The starting design is a 69-residue minibinder that lays two helices against the GTP-dependent dephospho-CoA kinase of a Candidatus Bathyarchaeota archaeon. Every structure and binding effect described here comes from computation, with nothing measured.

Target sequence: MGTYILTPDIRDELKKPIGSLIRGQVGEVVESIRRIIEDAKPSKIITVGDVISRSLLEGGLKVDVFIVDNKAMRKPIEPIKYTTNKTLYLSNPAGTITENSWQVIREAISSEESVKVIVDGEEDLLTIVAVLVAPDGSMVIYGQPSEGAVVINVNGESKKRMHEIIERMEYKPGQK

Starting design: QLADMSDREFHRMLLRMEMDFGEFLEEQAERLGASEEIRRKNHRKLMAFNRFLLALMRAFFRRKRRQQQ

Here is the predicted structure of the unmutated complex.
Amino acid sequence: MGTYILTPDIRDELKKPIGSLIRGQVGEVVESIRRIIEDAKPSKIITVGDVISRSLLEGGLKVDVFIVDNKAMRKPIEPIKYTTNKTLYLSNPAGTITENSWQVIREAISSEESVKVIVDGEEDLLTIVAVLVAPDGSMVIYGQPSEGAVVINVNGESKKRMHEIIERMEYKPGQK
Amino acid sequence: QLADMSDREFHRMLLRMEMDFGEFLEEQAERLGASEEIRRKNHRKLMAFNRFLLALMRAFFRRKRRQQQ
Repeated sequence: MGTYILTPDIRDELKKPIGSLIRGQVGEVVESIRRIIEDAKPSKIITVGDVISRSLLEGGLKVDVFIVDNKAMRKPIEPIKYTTNKTLYLSNPAGTITENSWQVIREAISSEESVKVIVDGEEDLLTIVAVLVAPDGSMVIYGQPSEGAVVINVNGESKKRMHEIIERMEYKPGQK
Repeated sequence: QLADMSDREFHRMLLRMEMDFGEFLEEQAERLGASEEIRRKNHRKLMAFNRFLLALMRAFFRRKRRQQQ
């Protein structure tokens, strides 16, 4: 299977928020996101990163897909909320978007249940995958360390931006 | 460059299909006043399309694995 490889110029570009940055203390950020969710009524809510996922759950917000790093030194999100739900696993080495990540994340998003995706490796680039495969009207939220959270409304424009990024990545074909 | 698609060409096709369908539904919703009922109907259509694309993706790569064996 083919793999997309992050290049240095794209890595630098992705250090900046790729959506709307919500600045503030954790409580302010959660409340801002609550208002945005109540107003926009997104059809799916996807979070990328352990801290943001935990913050929103502790704030009482419903999240449909959690994409979290299995290497985090922090406690996992309280898994009891997922006792009857689906957990998916994927391996995604740093600086890559593996072919299997597209299938796993698409499966997670197409589920009628809440899904936790546990990533062995790095989950950051999977924000791109989530935006590209989520239905329009969805919302992807990720944490911006030391600043707050970034909100991405999934629509034609955000998908076009993510597609432009993916097309600039190096692509290594899988088996020949 | 035969009728068989490379993995990258297949991915591009899937992403294009999803973007085009979403754009079509959004344009329709704008013309019809973007009611909550229309948004719910479009969500169901997009979820069904997502499941179709997932099935297509699995079939494509299952076929590729068999050809390489």

The binder's first helix runs past target Tyr4, Trp102, Leu132 and His163, while its second follows the target helix bearing Gln103, Arg106 and Glu107 and reaches the loops around target Ser43 and Pro135. Changes are always in the binder, and the best version so far is called the working design.

## Round 1

Q: Arg8 hydrogen-bonds to the backbone of target Glu167 and rests on Tyr171, His11 hydrogen-bonds to target Tyr4 beside Trp102, and Arg65 has no steady partner. What do Arg8Phe, His11Lys and Arg65Tyr do?

A: Predicted binding is far weaker, with no reliable placement of the binder. Phenylalanine cannot donate arginine's hydrogen bond and lysine lacks histidine's ring, so either loss could matter.

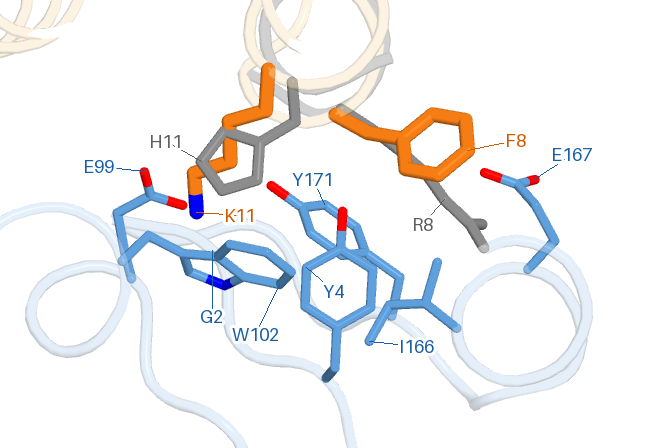
Arg8Phe and His11Lys overlaid on the earlier pose near target Tyr4, Trp102 and Tyr171, with old side chains gray, new ones orange and target residues blue. Throughout, dashed lines are the polar contacts of just the one model drawn; the discussion ignores those that don't recur across predictions.

## Round 2

Q: Met19 lies against target Lys159 and His163, Glu36 grazes target Lys41, and Arg58 forms a salt bridge with target Glu107. How do Met19Glu, Glu36Arg and Arg58Lys fare?

A: They are strongly disfavored by the calculation, which finds no dependable pose. Despite the nearby lysine, position 19 may need a nonpolar side chain more than an acid.

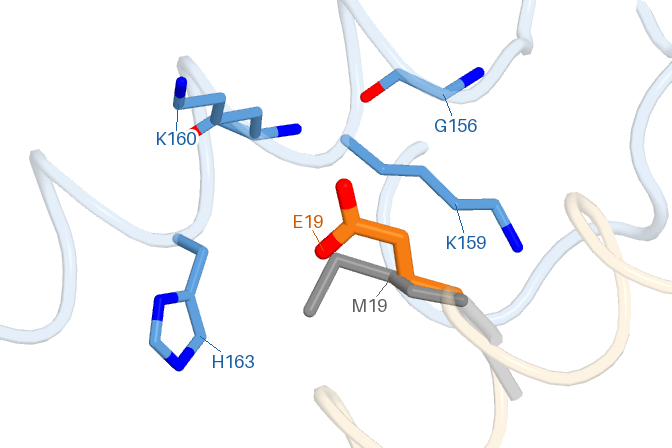
Met19Glu overlaid on the earlier pose near target Lys159, Lys160 and His163.

## Round 3

Q: His43 hydrogen-bonds to target Ser43, Met47 touches target Lys44, Ser110 and Pro135, and Leu54 covers target Gln103, Arg106 and Glu107. What follows from His43Ala, Met47Glu and Leu54Arg?

A: The variant comes out far behind in the prediction, its position uncertain. Alanine gives up bulk, and arginine puts a positive charge beside target Arg106; both plausibly hurt.

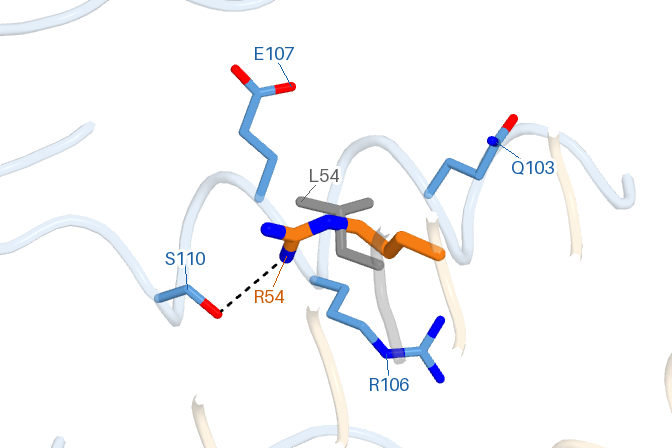
Leu54Arg with target Gln103, Arg106, Glu107 and Ser110.

## Round 4

Q: Asp7 skims the target's N-terminus, Leu15 sits on target Leu132 and His163, and Phe61 meets target Met1 and Glu99. What about Asp7Glu, Leu15Ser and Phe61Tyr?

A: The modelled interaction gets much weaker, and no trustworthy pose emerges. Serine is the likeliest cause, being too small and polar to cover a hydrophobic patch.

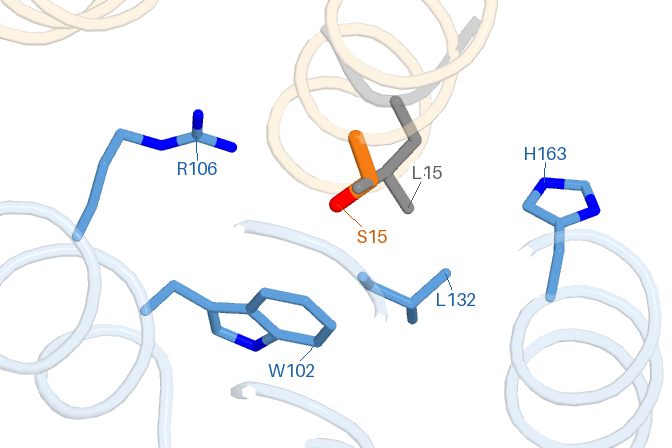
Leu15Ser overlaid on the earlier pose near target Trp102, Leu132 and His163.

## Round 5

Q: Leu14 has no steady partner, Leu15 contacts target Leu132 and His163, and His43 lies against target Ser43 and Lys44. How do Leu14Ile, Leu15Ile and His43Phe compare?

A: Predicted binding is stronger, and this becomes the working design. Ile14 brushes target Arg106, and Ile15 trades target Leu132 for Trp102. Phe43 gives up the hydrogen bond to target Ser43 but also reaches Pro135. Better nonpolar packing may explain the gain, though no change is tested alone.

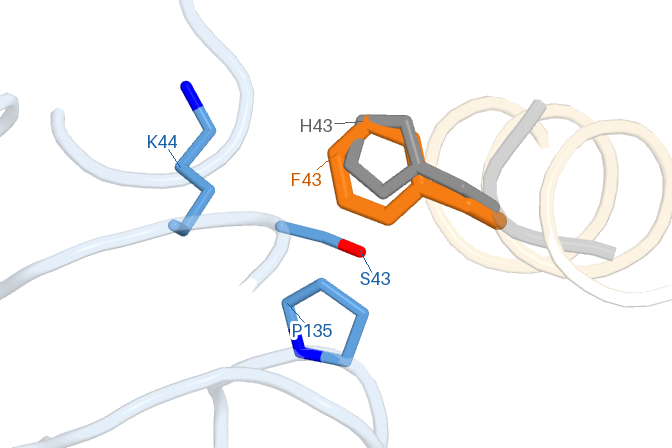
His43Phe with target Ser43, Lys44 and Pro135.

## Round 6

Q: His11 sits between target Tyr4 and Trp102, Phe43 covers target Ser43, Lys44 and Pro135, and Met57 spans target Trp102, Gln103 and Arg106. What happens with His11Leu, Phe43Ala and Met57Arg?

A: The calculation heavily disfavors them and cannot settle on a pose. Each has a possible cost: a lost hydrogen bond, a lost ring, and repulsion from target Arg106.

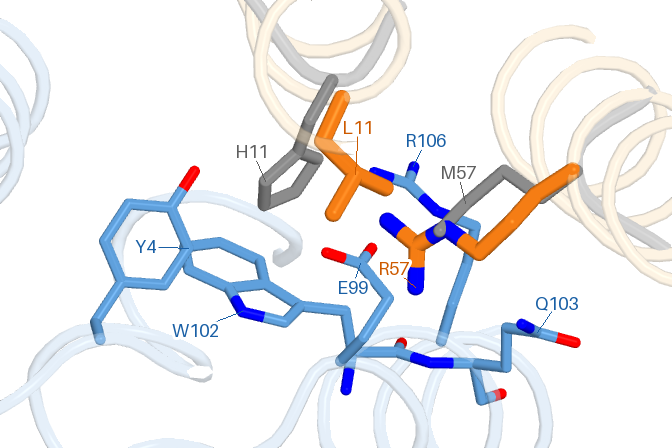
Met57Arg and His11Leu overlaid on the earlier pose near target Tyr4, Trp102 and Arg106.

## Round 7

Q: Arg8 rests on target Tyr171, Arg51 hydrogen-bonds to the backbone of target Ser110, and Leu54 lies over target Gln103, Arg106 and Glu107. Where do Arg8Gln, Arg51Tyr and Leu54His lead?

A: Predicted binding is much weaker, with no credible placement. Leucine probably suits the nonpolar stems of those target side chains better than histidine does, but the lost arginines could also matter.

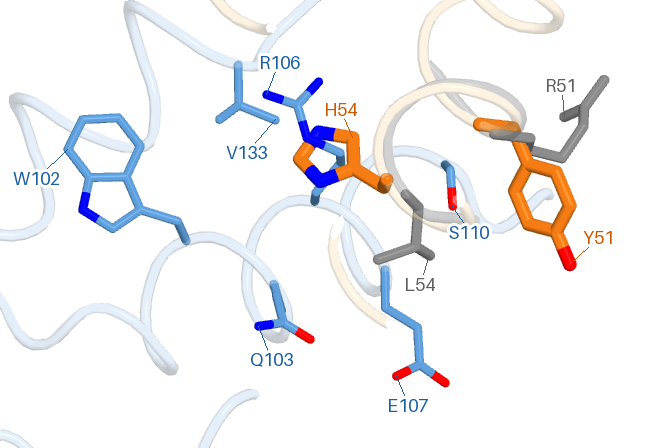
Leu54His and Arg51Tyr overlaid on the earlier pose near target Arg106, Glu107 and Ser110.

## Round 8

Q: His11 hydrogen-bonds to target Tyr4, Glu18 pairs with target Arg106 and Lys159, and Phe61 touches target Glu99. What is the effect of His11Arg, Glu18Arg and Phe61Trp?

A: This variant falls far behind in the prediction and has no reliable pose. Arg18 would face positive charges, and the larger residues at 11 and 61 may crowd their sites.

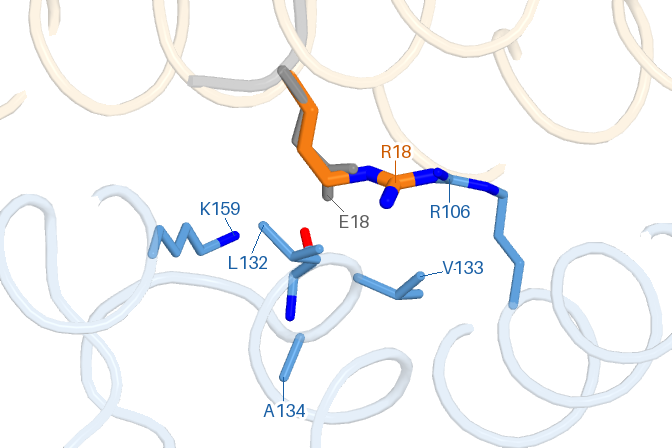
Glu18Arg overlaid on the earlier pose near target Arg106, Val133 and Lys159.

## Round 9

Q: Arg8 contacts target Tyr171, Ile15 nestles against target Trp102 and His163, and Phe43 meets target Ser43, Lys44 and Pro135. How are Arg8Tyr, Ile15Tyr and Phe43Met received?

A: The modelled interaction gets far weaker, leaving the binder's placement unresolved. Tyrosine may be too large for position 15, although the other changes could share the blame.

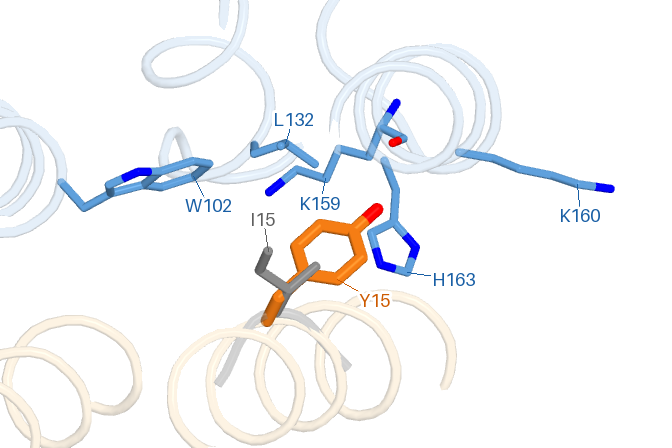
Ile15Tyr overlaid on the earlier pose near target Trp102, Leu132 and His163.

## Round 10

Q: Asp7 grazes the target's N-terminus, Met19 lies on target Lys159, Lys160 and His163, and Met57 spans target Trp102, Gln103 and Arg106. What do Asp7Pro, Met19Ile and Met57Glu bring?

A: The set is favored by the calculation and becomes the working design. Pro7 meets target Glu99, Ile19 keeps to the target lysines, and Glu57 leaves target Trp102 but forms a salt bridge with Arg106. Binder Glu23 now pairs with target Lys160, and Ile15 shifts back to target Leu132. The new charge pairs probably help, and proline is usually well accommodated at a helix's start.

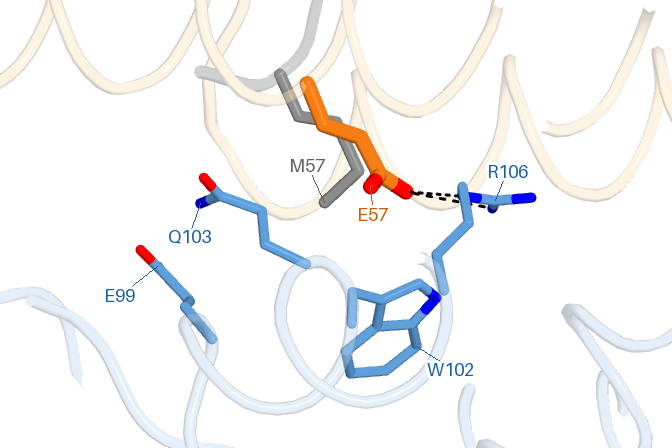
Met57Glu with target Trp102, Gln103 and Arg106.

## Round 11

Q: Phe24 has no steady target contact, Leu46 lies on target Pro135 and Asp136, and Met47 touches target Lys44 and Ser110. What comes of Phe24Leu, Leu46Gln and Met47Gln?

A: Predicted binding is about the same, so the working design stays. Gln46 and Gln47 hydrogen-bond to the backbone of target Asp136 and Ile109 respectively, while binder Asn50 loses its bond to target Ser110. Gains and losses may cancel.

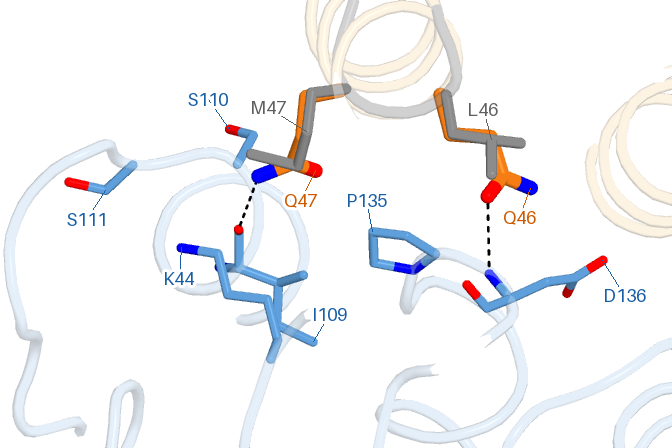
Met47Gln and Leu46Gln with target Ile109, Pro135 and Asp136.

## Round 12

Q: Glu18 pairs with target Arg106 and touches Val133, while Leu46 and Met47 still face target Pro135 and Lys44 respectively. What if Glu18Gly accompanies Leu46Gln and Met47Gln?

A: The variant comes out roughly level in the prediction and is not kept. The glutamines repeat their backbone bonds, and Gly18 makes no steady contact. Glu18's salt bridge seems dispensable here, perhaps because binder Glu57 also pairs with target Arg106.

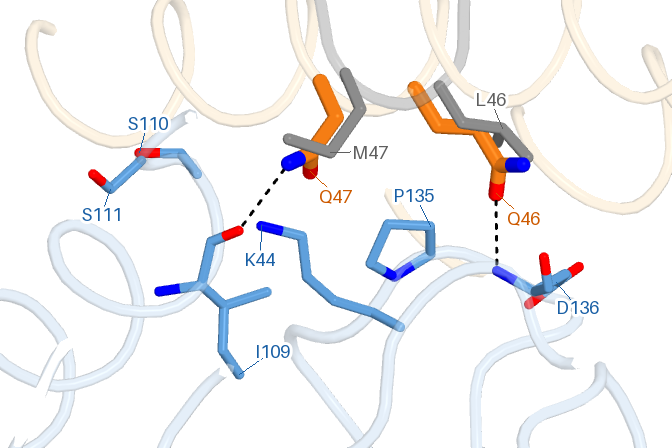
Met47Gln and Leu46Gln with target Lys44, Ile109, Ser110 and Asp136.

## Round 13

Q: His11 hydrogen-bonds to target Tyr4 and touches Glu99 and Trp102, Glu18 pairs with target Arg106, and Leu46 covers target Pro135. How do His11Leu, Glu18Gly and Leu46Gln do?

A: Predicted binding is far weaker, without a dependable pose. The latter two changes were tolerated alongside Met47Gln, so suspicion falls on His11Leu, which removes both a ring and a hydrogen bond.

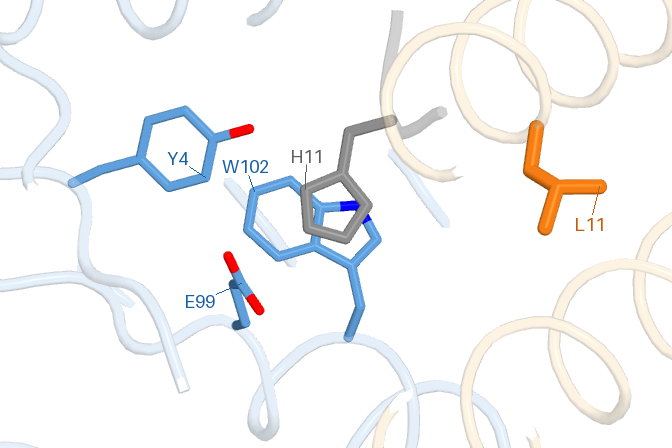
His11Leu overlaid on the earlier pose near target Tyr4, Glu99 and Trp102.

## Round 14

Q: Asn50 hydrogen-bonds to target Arg106, Ser110 and the Val133 backbone, Arg51 skims target Ser110, and Phe61 rests on target Glu99. What about Asn50Pro, Arg51Leu and Phe61Leu?

A: They are strongly disfavored by the calculation, and the pose is uncertain. Proline is the probable cause, since it cannot replace asparagine's bonds and tends to kink a helix.

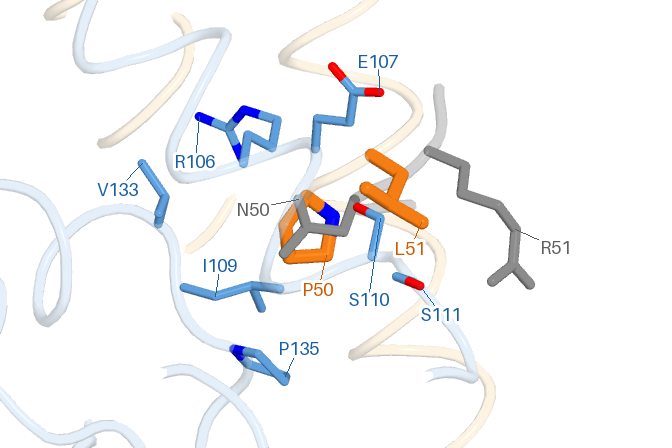
Asn50Pro and Arg51Leu overlaid on the earlier pose near target Arg106, Ser110 and Val133.

## Round 15

Q: Ile19 touches target Lys159 and Lys160, Phe43 reaches target Pro135, and Glu57 pairs with target Arg106. What happens when Ile19Met, Phe43His and Glu57Met restore the starting residues?

A: The modelled interaction gets weaker. His43 regains its bond to target Ser43 but loses Pro135, while Met57 regains target Trp102 at the cost of the salt bridge. Binder Pro7 and Arg8 also lose contacts. This supports Ile19, Phe43 and Glu57 as a group.

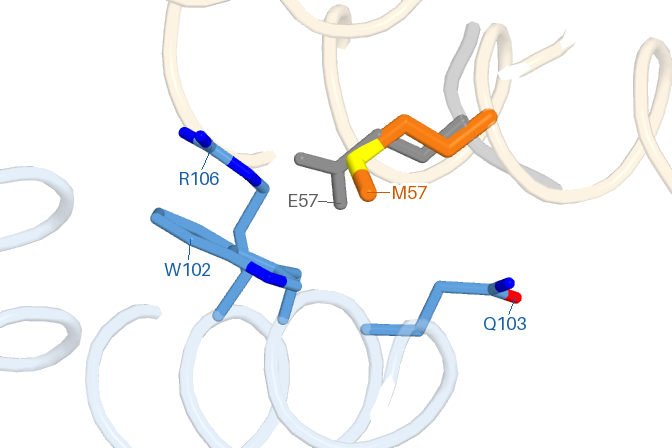
Glu57Met with target Trp102, Gln103 and Arg106.

## Round 16

Q: Glu18 and Glu57 both pair with target Arg106, and Leu46 covers target Pro135 and Asp136. How do Glu18Ala, Leu46Ala and Glu57Asp fare?

A: They come out far behind in the prediction, with no reliable placement. Aspartate may be too short to engage target Arg106 once Glu18 is gone, and Ala46 probably leaves a gap.

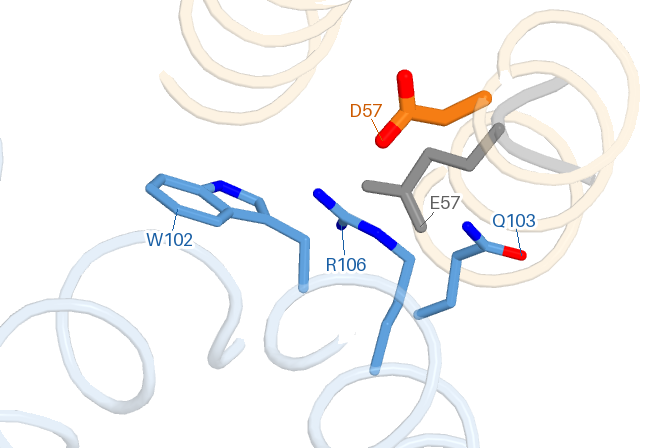
Glu57Asp overlaid on the earlier pose near target Trp102, Gln103 and Arg106.

## Round 17

Q: Ile15 sits on target Leu132 and His163, Ile19 on target Lys159 and Lys160, and Leu54 on target Gln103, Arg106 and Glu107. What do Ile15Leu, Ile19Thr and Leu54His do?

A: Predicted binding is much weaker. Leu15 keeps the same partners, but Thr19 only grazes target Lys159, His54 loses target Gln103, and binder Arg58 no longer pairs with target Glu107. Poorer nonpolar coverage at 19 and 54 is the likely reason.

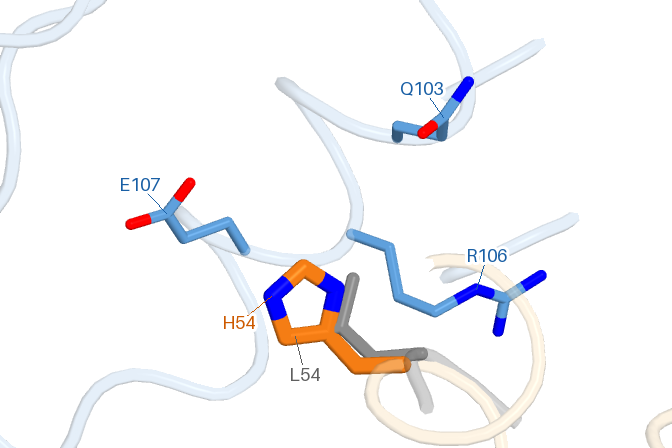
Leu54His with target Gln103, Arg106 and Glu107.

## The final design

The best design is the one from round 10, carrying Asp7Pro, Leu14Ile, Leu15Ile, Met19Ile, His43Phe and Met57Glu. Its predicted binding is far stronger than the starting design's, and its interface is modelled with confidence.

Final design: QLADMSPREFHRMIIRMEIDFGEFLEEQAERLGASEEIRRKNFRKLMAFNRFLLALERAFFRRKRRQQQ

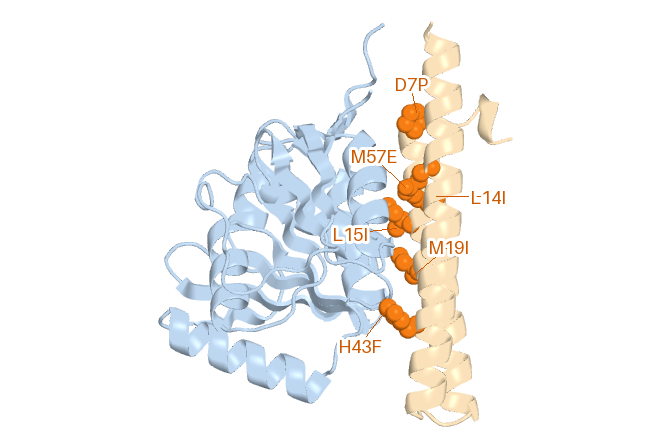
The whole final complex, with the target pale blue, the binder pale orange and side chains that differ from the start as orange spheres.

## What this target wants

Because changes always came in groups, each preference is an inference. On the binder's first helix, the predictions favor His11 between target Tyr4 and Trp102, Arg8 near target Tyr171, and medium-sized hydrophobic residues at 15 and 19, with isoleucine at both in the best design.

On the second helix, they favor Phe43 against target Pro135, Asn50 for its hydrogen bonds, and Leu54 across the helix bearing target Arg106. Complementary charges border that leucine: Glu57 for target Arg106 and Arg58 for target Glu107. Positions 46 and 47 accept a pair of glutamines, and in that setting Glu18 can go.

The predictions argue against replacing His11, placing positive charge beside target Arg106, making 15, 19 or 54 polar, cutting 43 or 46 down to alanine, and putting proline in the middle of the second helix.